Mutations in a minibinder for methionyl-tRNA formyltransferase and their predicted effects

The chemical problem at this site is one of contrast. A deep, greasy pocket lined with aromatic rings sits beside a rim of asparagines, exposed backbone and positive charge, so a binder has to bury something oily while satisfying polar groups a short distance away. The target is methionyl-tRNA formyltransferase from Youngiibacter, and the chain used may be only one domain of it. The binder is a minibinder of 65 residues. Every structure and every effect on binding described here was computed, not measured.

Target sequence: MDWDEAEHDVRKLYDAWIDGWNSKDAGAMAEICDENCTIIGFDGSVMRGRAEVHSTLEGIFSNNPTGRYVKSVRAVGFPADGIAIIDSVVGMVLRGKSDINPSVNAVQSMVAVNREHGWRILHFQNTPAAYHGRPLESEKLTEELRMLIPDAWYFEKN
Starting binder sequence: SAEEFRRAMAAFAASGGTDPDAKETLQDAALEHLDDDPDEFFRILNSDDEDARKARRSIYPMITF

Predicted structure:
Amino acid sequence: MDWDEAEHDVRKLYDAWIDGWNSKDAGAMAEICDENCTIIGFDGSVMRGRAEVHSTLEGIFSNNPTGRYVKSVRAVGFPADGIAIIDSVVGMVLRGKSDINPSVNAVQSMVAVNREHGWRILHFQNTPAAYHGRPLESEKLTEELRMLIPDAWYFEKN
Amino acid sequence: SAEEFRRAMAAFAASGGTDPDAKETLQDAALEHLDDDPDEFFRILNSDDEDARKARRSIYPMITF
Repeated sequence: MDWDEAEHDVRKLYDAWIDGWNSKDAGAMAEICDENCTIIGFDGSVMRGRAEVHSTLEGIFSNNPTGRYVKSVRAVGFPADGIAIIDSVVGMVLRGKSDINPSVNAVQSMVAVNREHGWRILHFQNTPAAYHGRPLESEKLTEELRMLIPDAWYFEKN
Repeated sequence: SAEEFRRAMAAFAASGGTDPDAKETLQDAALEHLDDDPDEFFRILNSDDEDARKARRSIYPMITF
């Protein structure tokens, strides 16, 4: 396996996942999931399989004022050929706001598999970044993510 | 305020979770309280209270995936 090409492709997969959420595009997000995927949300909710991902996200985007993620990939690893693990951190700028809300920062883990149609998400978990008793770590994460807010989003809130 | 958040949750629950106006009021009150006191917000939202259980699916999508 060409490791540089695989890392590039897997980073692009993760970008597409987050971009799909930010664009409220349930179809785009479902399309990059493996047919047998498991997606675990921040609140512990579970979606299993591409069809449930599509229908659930379509309901979420149609019925709720969702926010936008800024992201920072922390690691990409390849435990075996055709299997990748992506570790990332995210912060959310809630609908109508201009800054991330540190209280909903998250740590994410994604397992991707390389199928005949390319890389797909097999497993994803969005975990609360719970820094109980560690406010400096929370502030450090928040500061890092704030630097990643696109300039274009600032103009939208002006 | 916590009081407004709890009141909005109770009204939403009383509507059976189907009243769009009660949902919007709940969502607005939730976002205000999250800004005011995030620790109290999560304590209320994740309590064993029936009103909180009914509200979670209308609140969590606004603040996270």

In the starting model, the binder's C-terminal residue, Phe65, filled the target pocket formed by Trp17, Trp21, Ile39, Met47, Leu57, Tyr69 and Phe124, and its backbone hydrogen-bonded to Phe42 and Tyr69. Next to it, binder Thr64 touched Phe42 and hydrogen-bonded to Tyr69 and Asn126. The end of the binder's fourth helix, Tyr60 to Ile63, covered target residues from Asp43 to Val104. On the second helix, Lys23 and Gln27 hydrogen-bonded to Asn63 and Asn64, and Asp35 formed a salt bridge with Lys97. This design was the first template.

Trial 1 was I63L, at the end of the binder's fourth helix. If I63L were tested, it would be expected to come out behind the template, which therefore stayed as it was. Ile63 had rested on the target's Leu94 and Val104; Leu63 kept Val104 but lost Leu94, while the neighboring Pro61 picked up Ile60. The two side chains are equally greasy and differ only in where they branch, so shape was probably what mattered.

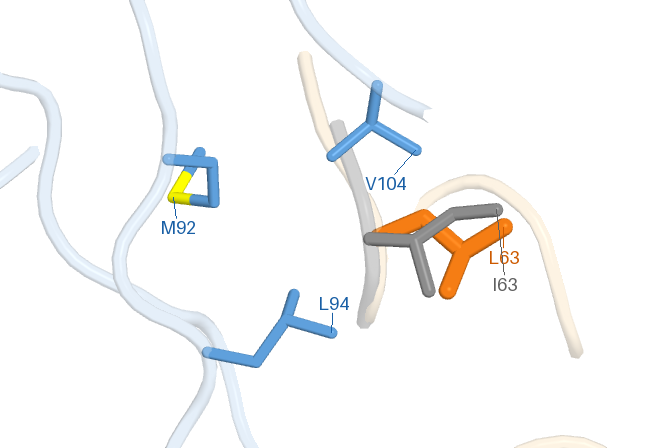
Close-up of I63L near target Met92, Leu94 and Val104, with the old side chain in gray, the new one in orange and the target's residues in blue. These views use one predicted model apiece and draw its polar contacts as dashes; the text counts only contacts that most of the models share.

Trial 2 combined Q27V/L31F on the second helix with F65E at the C-terminus. The takeaway was that predicted binding deteriorated, and by a wide margin, so the template was kept. Before the change, Gln27 hydrogen-bonded to the target's Asn64, Leu31 grazed Leu94, and Phe65 filled the pocket. Afterwards the model settled on no reliable placement, so the new contacts cannot be read. A negative charge in an aromatic pocket is a likely contributor, but the three mutations were not separated.

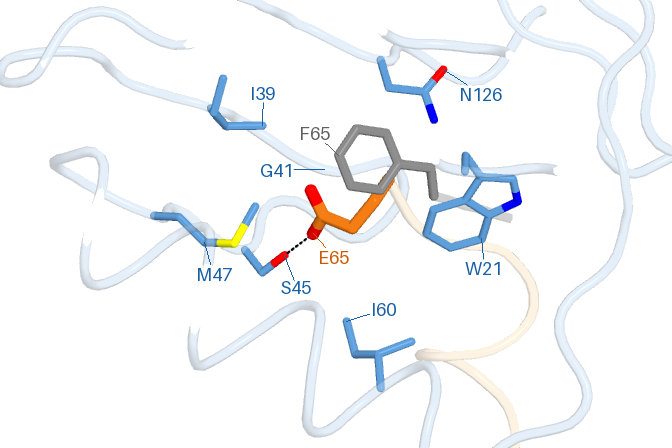
Close-up of F65E near target Trp21, Ile39, Gly41, Ser45, Met47, Ile60 and Asn126.

Trial 3 was F65L, in the same pocket. Relative to the template, F65L was predicted to make the interaction with the target stronger, and it became the new template. Leu65 still sat against the target's Trp17, Trp21, Tyr69 and Phe124 but gave up Ile39, Met47 and Leu57. Its backbone kept the hydrogen bonds to Phe42 and Tyr69 and added one to Asn126, and binder Pro61 gained Ile60. The smaller side chain may simply have been easier to accommodate while remaining fully greasy.

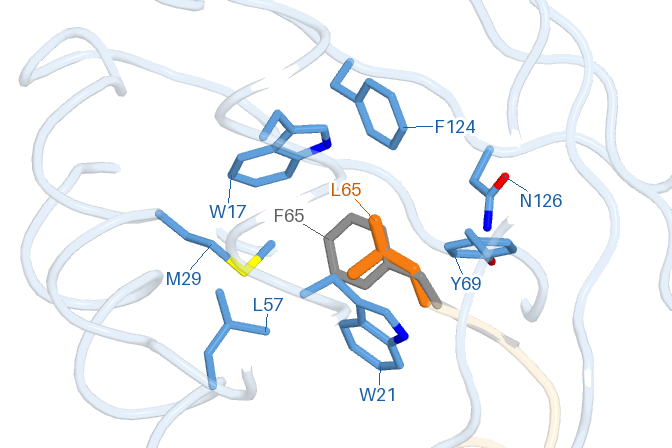
Close-up of F65L near target Trp17, Trp21, Met29, Leu57, Tyr69, Phe124 and Asn126.

Trial 4 was T64G, one residue before the pocket anchor. Engagement of the target by the T64G variant was predicted to intensify, and the mutation was carried forward into the template. Thr64 had touched Phe42 and hydrogen-bonded to Tyr69 and Asn126; Gly64 only skimmed the target there. In exchange, binder Tyr60 and Ile63 both reached Phe42, and Leu65 reached Met29. Removing a side chain at this tight spot possibly let its neighbors settle closer, at the price of the threonine's hydrogen bonds.

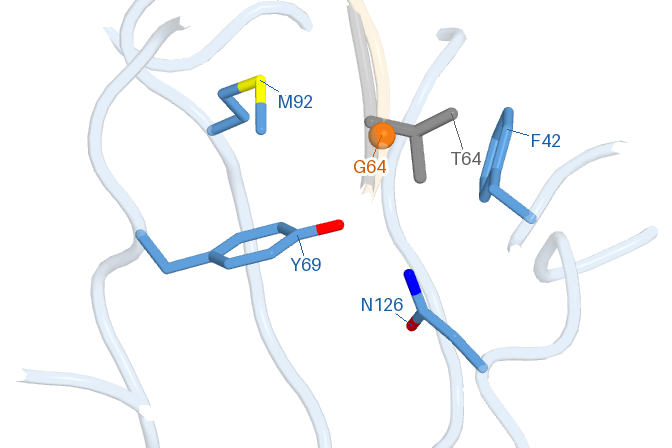
Close-up of T64G near target Phe42, Tyr69, Met92 and Asn126.

Trial 5 was L31E/L34E/L65Q, which exchanged three leucines for charged or polar residues. L31E/L34E/L65Q versus the template, in predicted binding, was a large advantage to the template, which was retained. Leu31 and Leu34 had lain lightly along the target's Leu94 and the strand and loop residues around it, and Leu65 had filled the pocket. The variant gave no dependable placement. Polar groups are poorly matched to greasy surroundings, which may explain the loss, though the share of each mutation is unknown.

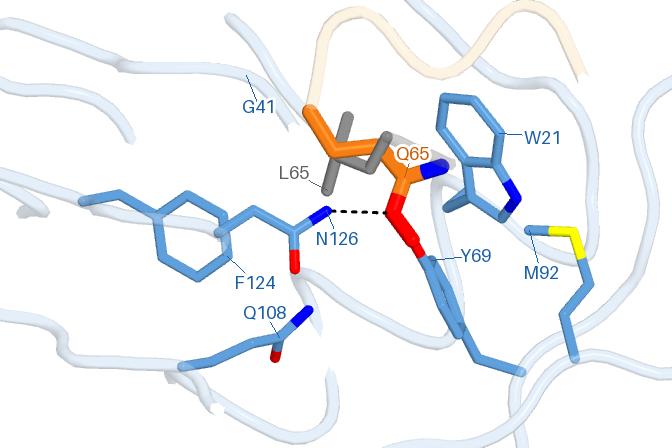
Close-up of L65Q near target Trp21, Gly41, Tyr69, Met92, Gln108, Phe124 and Asn126.

Trial 6 was M62L, on the fourth helix. If M62L were tested, it would be expected to come out about level with the template, which was left unchanged. Met62 had rested on the target's Pro65, and Leu62 did the same. Both side chains are greasy and of similar size, which fits the near tie.

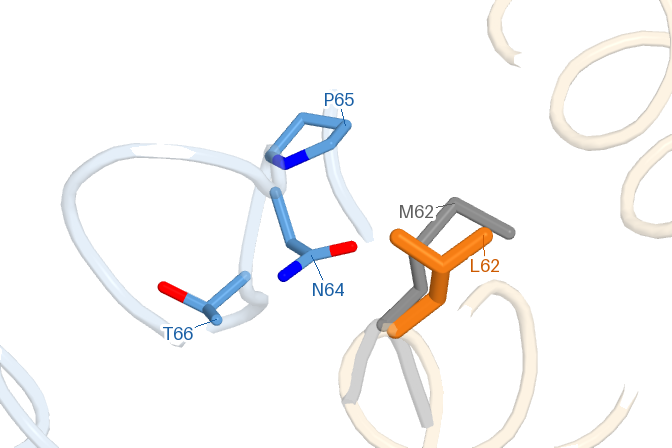
Close-up of M62L near target Asn64, Pro65 and Thr66.

Trial 7 was M62I/I63M/L65F, which altered the helix end and put phenylalanine back in the pocket. The takeaway was that predicted binding deteriorated greatly, and the template stood. Ile62 kept the target's Pro65, but Met63 held only Val104, where Ile63 had also touched Phe42 and Leu94. Phe65 regained Ile39, Met47 and Leu57 but lost Met29, Tyr69 and Phe124 as packing partners, along with the backbone hydrogen bond to Asn126. Size at position 65 may again have counted, but the trial cannot apportion the blame.

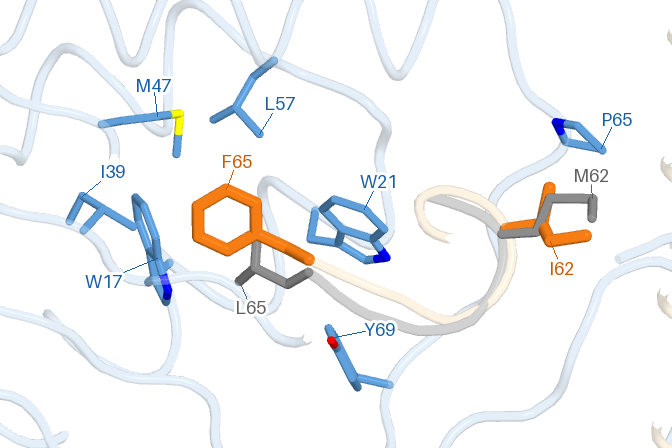
Close-up of M62I and L65F near target Trp17, Trp21, Ile39, Met47, Leu57, Pro65 and Tyr69.

Trial 8 was K23H, on the second helix. Relative to the template, K23H was predicted to make the interaction with the target weaker, so lysine stayed. The Lys23 side chain had hydrogen-bonded to the backbone of the target's Asn63. His23 merely lay against Asn63, and binder Gln27 took up a hydrogen bond to that backbone instead. The shorter histidine probably could not replace what the long lysine did, even with Gln27 compensating.

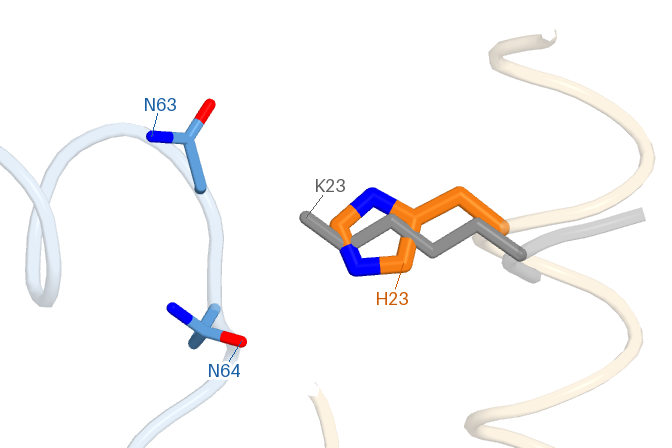
Close-up of K23H near target Asn63 and Asn64.

Trial 9 was G64P, in the C-terminal loop. Engagement of the target by the G64P variant was predicted to wane severely, and glycine was kept. Gly64 had passed close to the target's Trp21, Phe42, Tyr69, Met92 and Asn126 with little real contact. With Pro64 the model found no trustworthy placement. Proline is both bulkier and stiffer than glycine, and either property could be at fault.

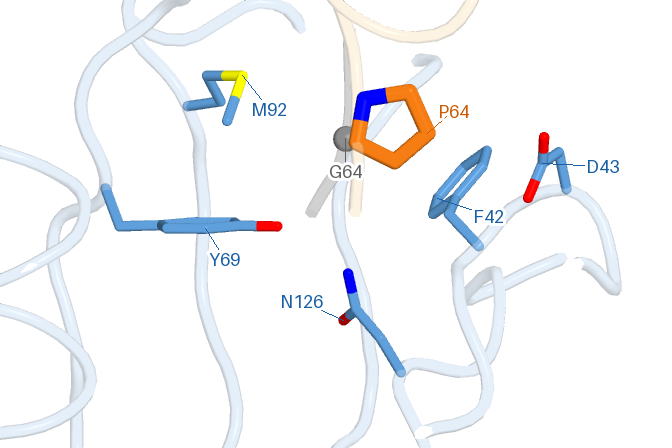
Close-up of G64P near target Phe42, Asp43, Tyr69, Met92 and Asn126.

Trial 10 was K54V/R57P/I59V, all on the fourth helix, upstream of its contact end. K54V/R57P/I59V versus the template, in predicted binding, was an advantage to the variant, and all three mutations entered the template. Residues 54 and 59 had no lasting contact with the target before or after, and residue 57 only brushed Asn64 in both cases. The contacts therefore do not explain the gain, and no single mutation can be credited with it.

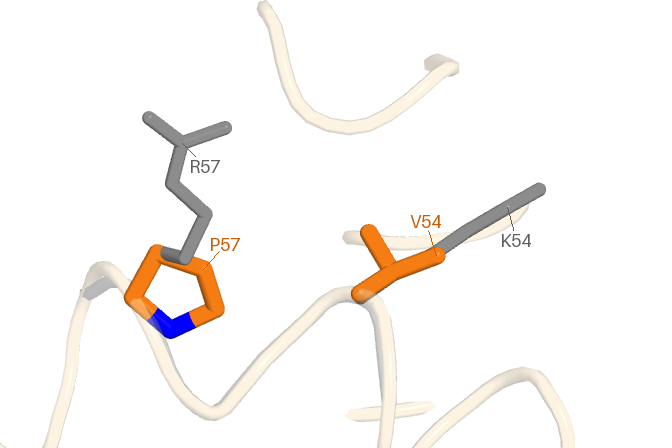
Close-up of K54V and R57P, with no target residue close enough to be drawn.

Trial 11 was L65Y, in the pocket. If L65Y were tested, it would be expected to come out behind the template, so leucine remained. Tyr65 kept the target's Trp21 and reached Met47, Leu57 and Ile60, with a hydrogen bond to Ser45, but it lost Trp17, Met29, Tyr69 and Phe124 as packing partners and the backbone hydrogen bond to Asn126. Binder Ile63 also let go of Phe42 and Leu94. The new hydrogen bond evidently did not pay for a larger, more polar side chain.

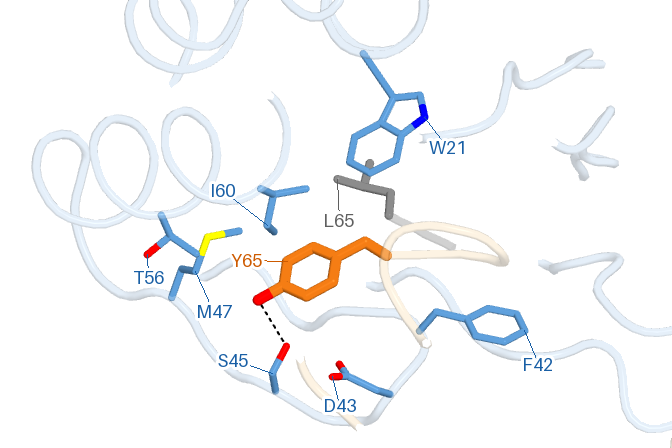
Close-up of L65Y near target Trp21, Phe42, Asp43, Ser45, Met47, Thr56 and Ile60.

Trial 12 was G64Y, beside the anchor. The takeaway was that predicted binding deteriorated by a large margin, and the template was unchanged. Tyr64 touched the target's Phe42, Val104 and Pro128 and hydrogen-bonded to the backbone of Ser103, while binder Leu31, Leu34 and Asp35 pressed closer to Leu94 and Lys97. Against that, Tyr60 lost Asp43, Pro61 lost Ile60 and Ile63 lost Phe42. The bulky ring probably pushed the helix end away from its preferred contacts.

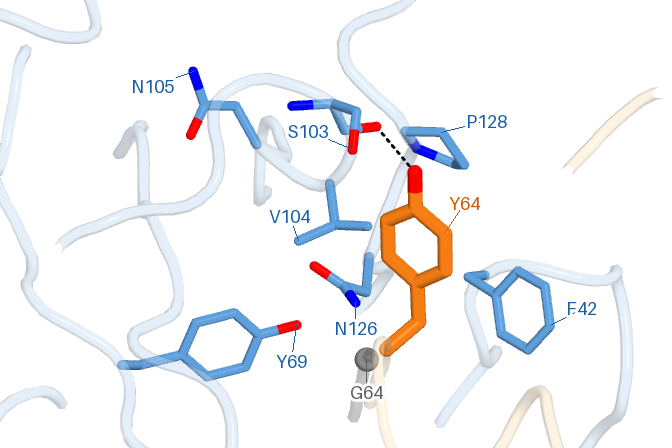
Close-up of G64Y near target Phe42, Tyr69, Ser103, Val104, Asn105, Asn126 and Pro128.

Trial 13 was K23S/Q27L/L34T, along the second helix. Relative to the template, K23S/Q27L/L34T was predicted to make the interaction with the target much weaker, and none of it was adopted. Ser23 lost the hydrogen bond to the Asn63 backbone, Leu27 kept the target's Pro65 but lost the hydrogen bond to Asn64, and Thr34 lost its slight touch on Val104. Binder Leu31 gained Leu94, while Met62 lost Pro65. Losing polar partners for the asparagines is a plausible cause, though the mutations were not separated.

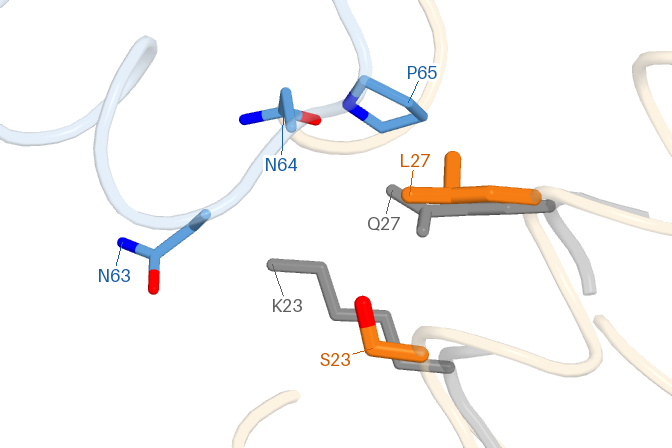
Close-up of K23S and Q27L near target Asn63, Asn64 and Pro65.

Trial 14 was M62L again, now on the updated template. Engagement of the target by the M62L variant was predicted to persist essentially unchanged, and methionine was kept. Leu62 rested on the target's Pro65 just as Met62 had, and binder Leu34 made firmer contact with Val104. The swap of one greasy side chain for another again seemed to cost nothing and gain nothing.

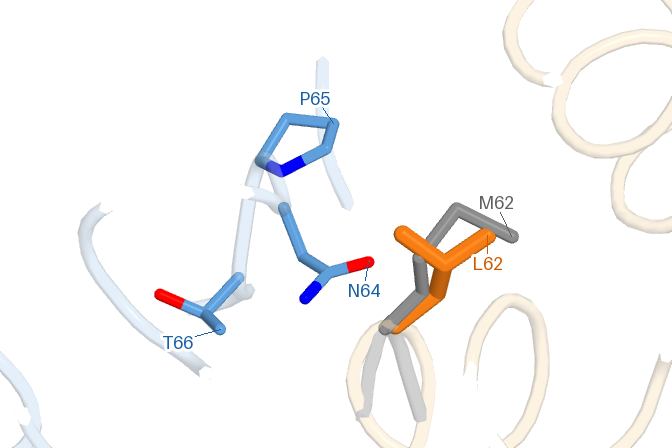
Close-up of M62L, on the later template, near target Asn64, Pro65 and Thr66.

Trial 15 was K23R/L34G/M62I, spread over the second and fourth helices. K23R/L34G/M62I versus the template, in predicted binding, was a large advantage to the template, which was retained. The residues replaced had given a hydrogen bond to the Asn63 backbone, light contact around the target's Leu94 and Val104, and cover over Pro65. No reliable placement emerged for the variant. Glycine strips away a whole greasy side chain at position 34, which may have hurt, but the combination hides which change mattered.

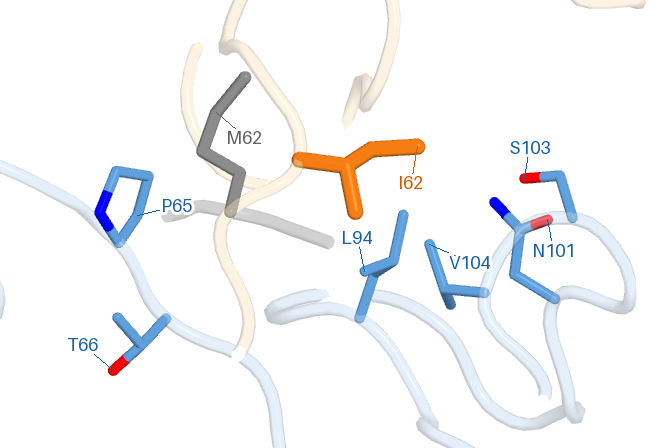
Close-up of M62I near target Pro65, Thr66, Leu94, Asn101, Ser103 and Val104.

Trial 16 was D35E, at the salt bridge on the second helix. If D35E were tested, it would be expected to come out about level with the template, so aspartate stayed. Glu35 kept the salt bridge with the target's Lys97, and binder Leu34 moved onto Val104. The negative charge was preserved, which probably accounts for the tie.

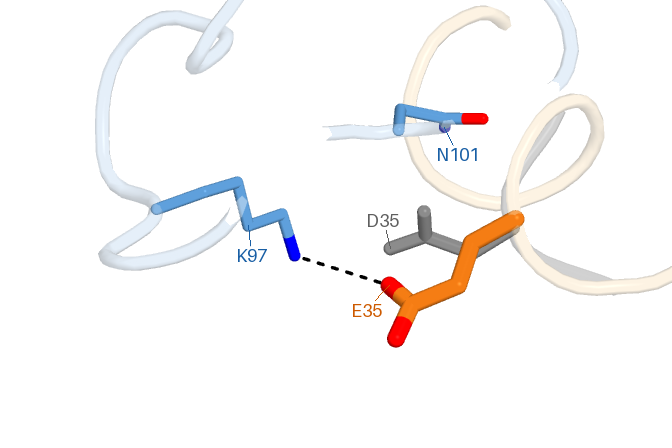
Close-up of D35E near target Lys97 and Asn101.

Trial 17 was K23Q/P57Q/L65Y, which paired tyrosine in the pocket with two glutamines. The takeaway was that predicted binding deteriorated greatly, and the template held. Gln23 kept the hydrogen bond to the Asn63 backbone, and Gln57 still only brushed Asn64. Tyr65 made much the same pocket contacts as in trial 11, including Ser45, but this time lost the backbone hydrogen bond to Phe42, and Ile63 lost Phe42 too. L65Y alone had been predicted to do less harm, so the glutamines probably added to it, though the contacts do not show how.

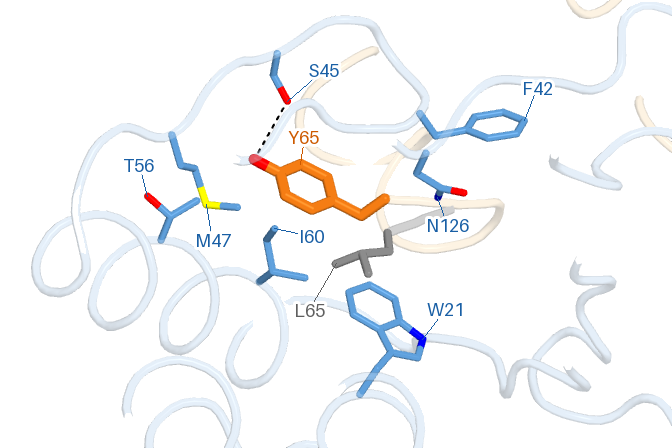
Close-up of L65Y, in the triple mutant, near target Trp21, Phe42, Ser45, Met47, Thr56, Ile60 and Asn126.

Trial 18 was G64V, in the loop. Relative to the template, G64V was predicted to make the interaction with the target much weaker, and glycine stayed. Val64 gained contact with the target's Phe42 and Val104, but binder Tyr60 and Ile63 both lost Phe42, and Leu65 lost Met29. Those were the very contacts that had appeared with T64G, so a side chain here again seems to have crowded its neighbors.

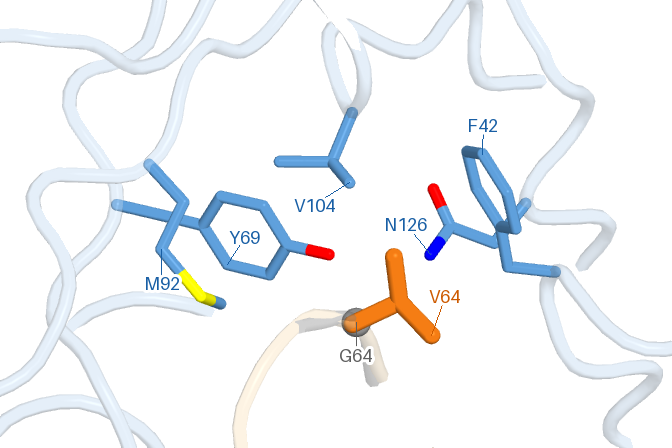
Close-up of G64V near target Phe42, Tyr69, Met92, Val104 and Asn126.

The overall best was thus the template from trial 10, carrying K54V/R57P/I59V/T64G/F65L, and it was predicted to bind far better than the starting design.

Final binder sequence: SAEEFRRAMAAFAASGGTDPDAKETLQDAALEHLDDDPDEFFRILNSDDEDARVARPSVYPMIGL

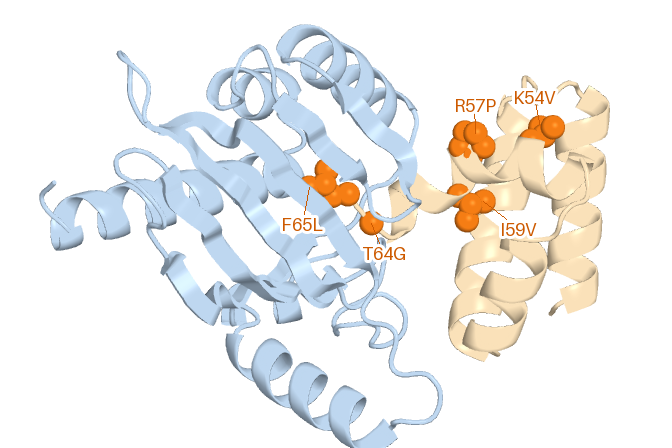
The whole final complex, with the target in pale blue, the binder in pale orange and the side chains that differ from the start as orange spheres.

What this target wants from a binder, as far as the predictions go, is a compact greasy anchor at position 65, set in the pocket of Trp17, Trp21, Met29, Tyr69 and Phe124. Leucine was favored over phenylalanine and tyrosine, while the acidic and amide side chains appeared only in combinations that fared far worse. Position 64 should be glycine: threonine was less favored, and proline, tyrosine and valine were each strongly disfavored. Position 63 favors isoleucine over leucine, and position 62 needs a greasy side chain over Pro65, with methionine and leucine interchangeable.

On the second helix, the predictions favor lysine over histidine at position 23, facing the Asn63 backbone, and a negative charge at position 35, facing Lys97, where aspartate and glutamate did equally well. Keeping Gln27 for Asn64 and leucines at 31 and 34 is sensible but less certain, because those positions changed only in combinations. Tyr60, Pro61 and Pro38 contributed contacts but were never varied. The gain from the mutations at 54, 57 and 59 is best kept as a set, since its cause remains unexplained. Above all, the predictions advise against charge in the pocket, bulk at position 64, and judging a mutation by the new contacts it makes without asking what its neighbors lose.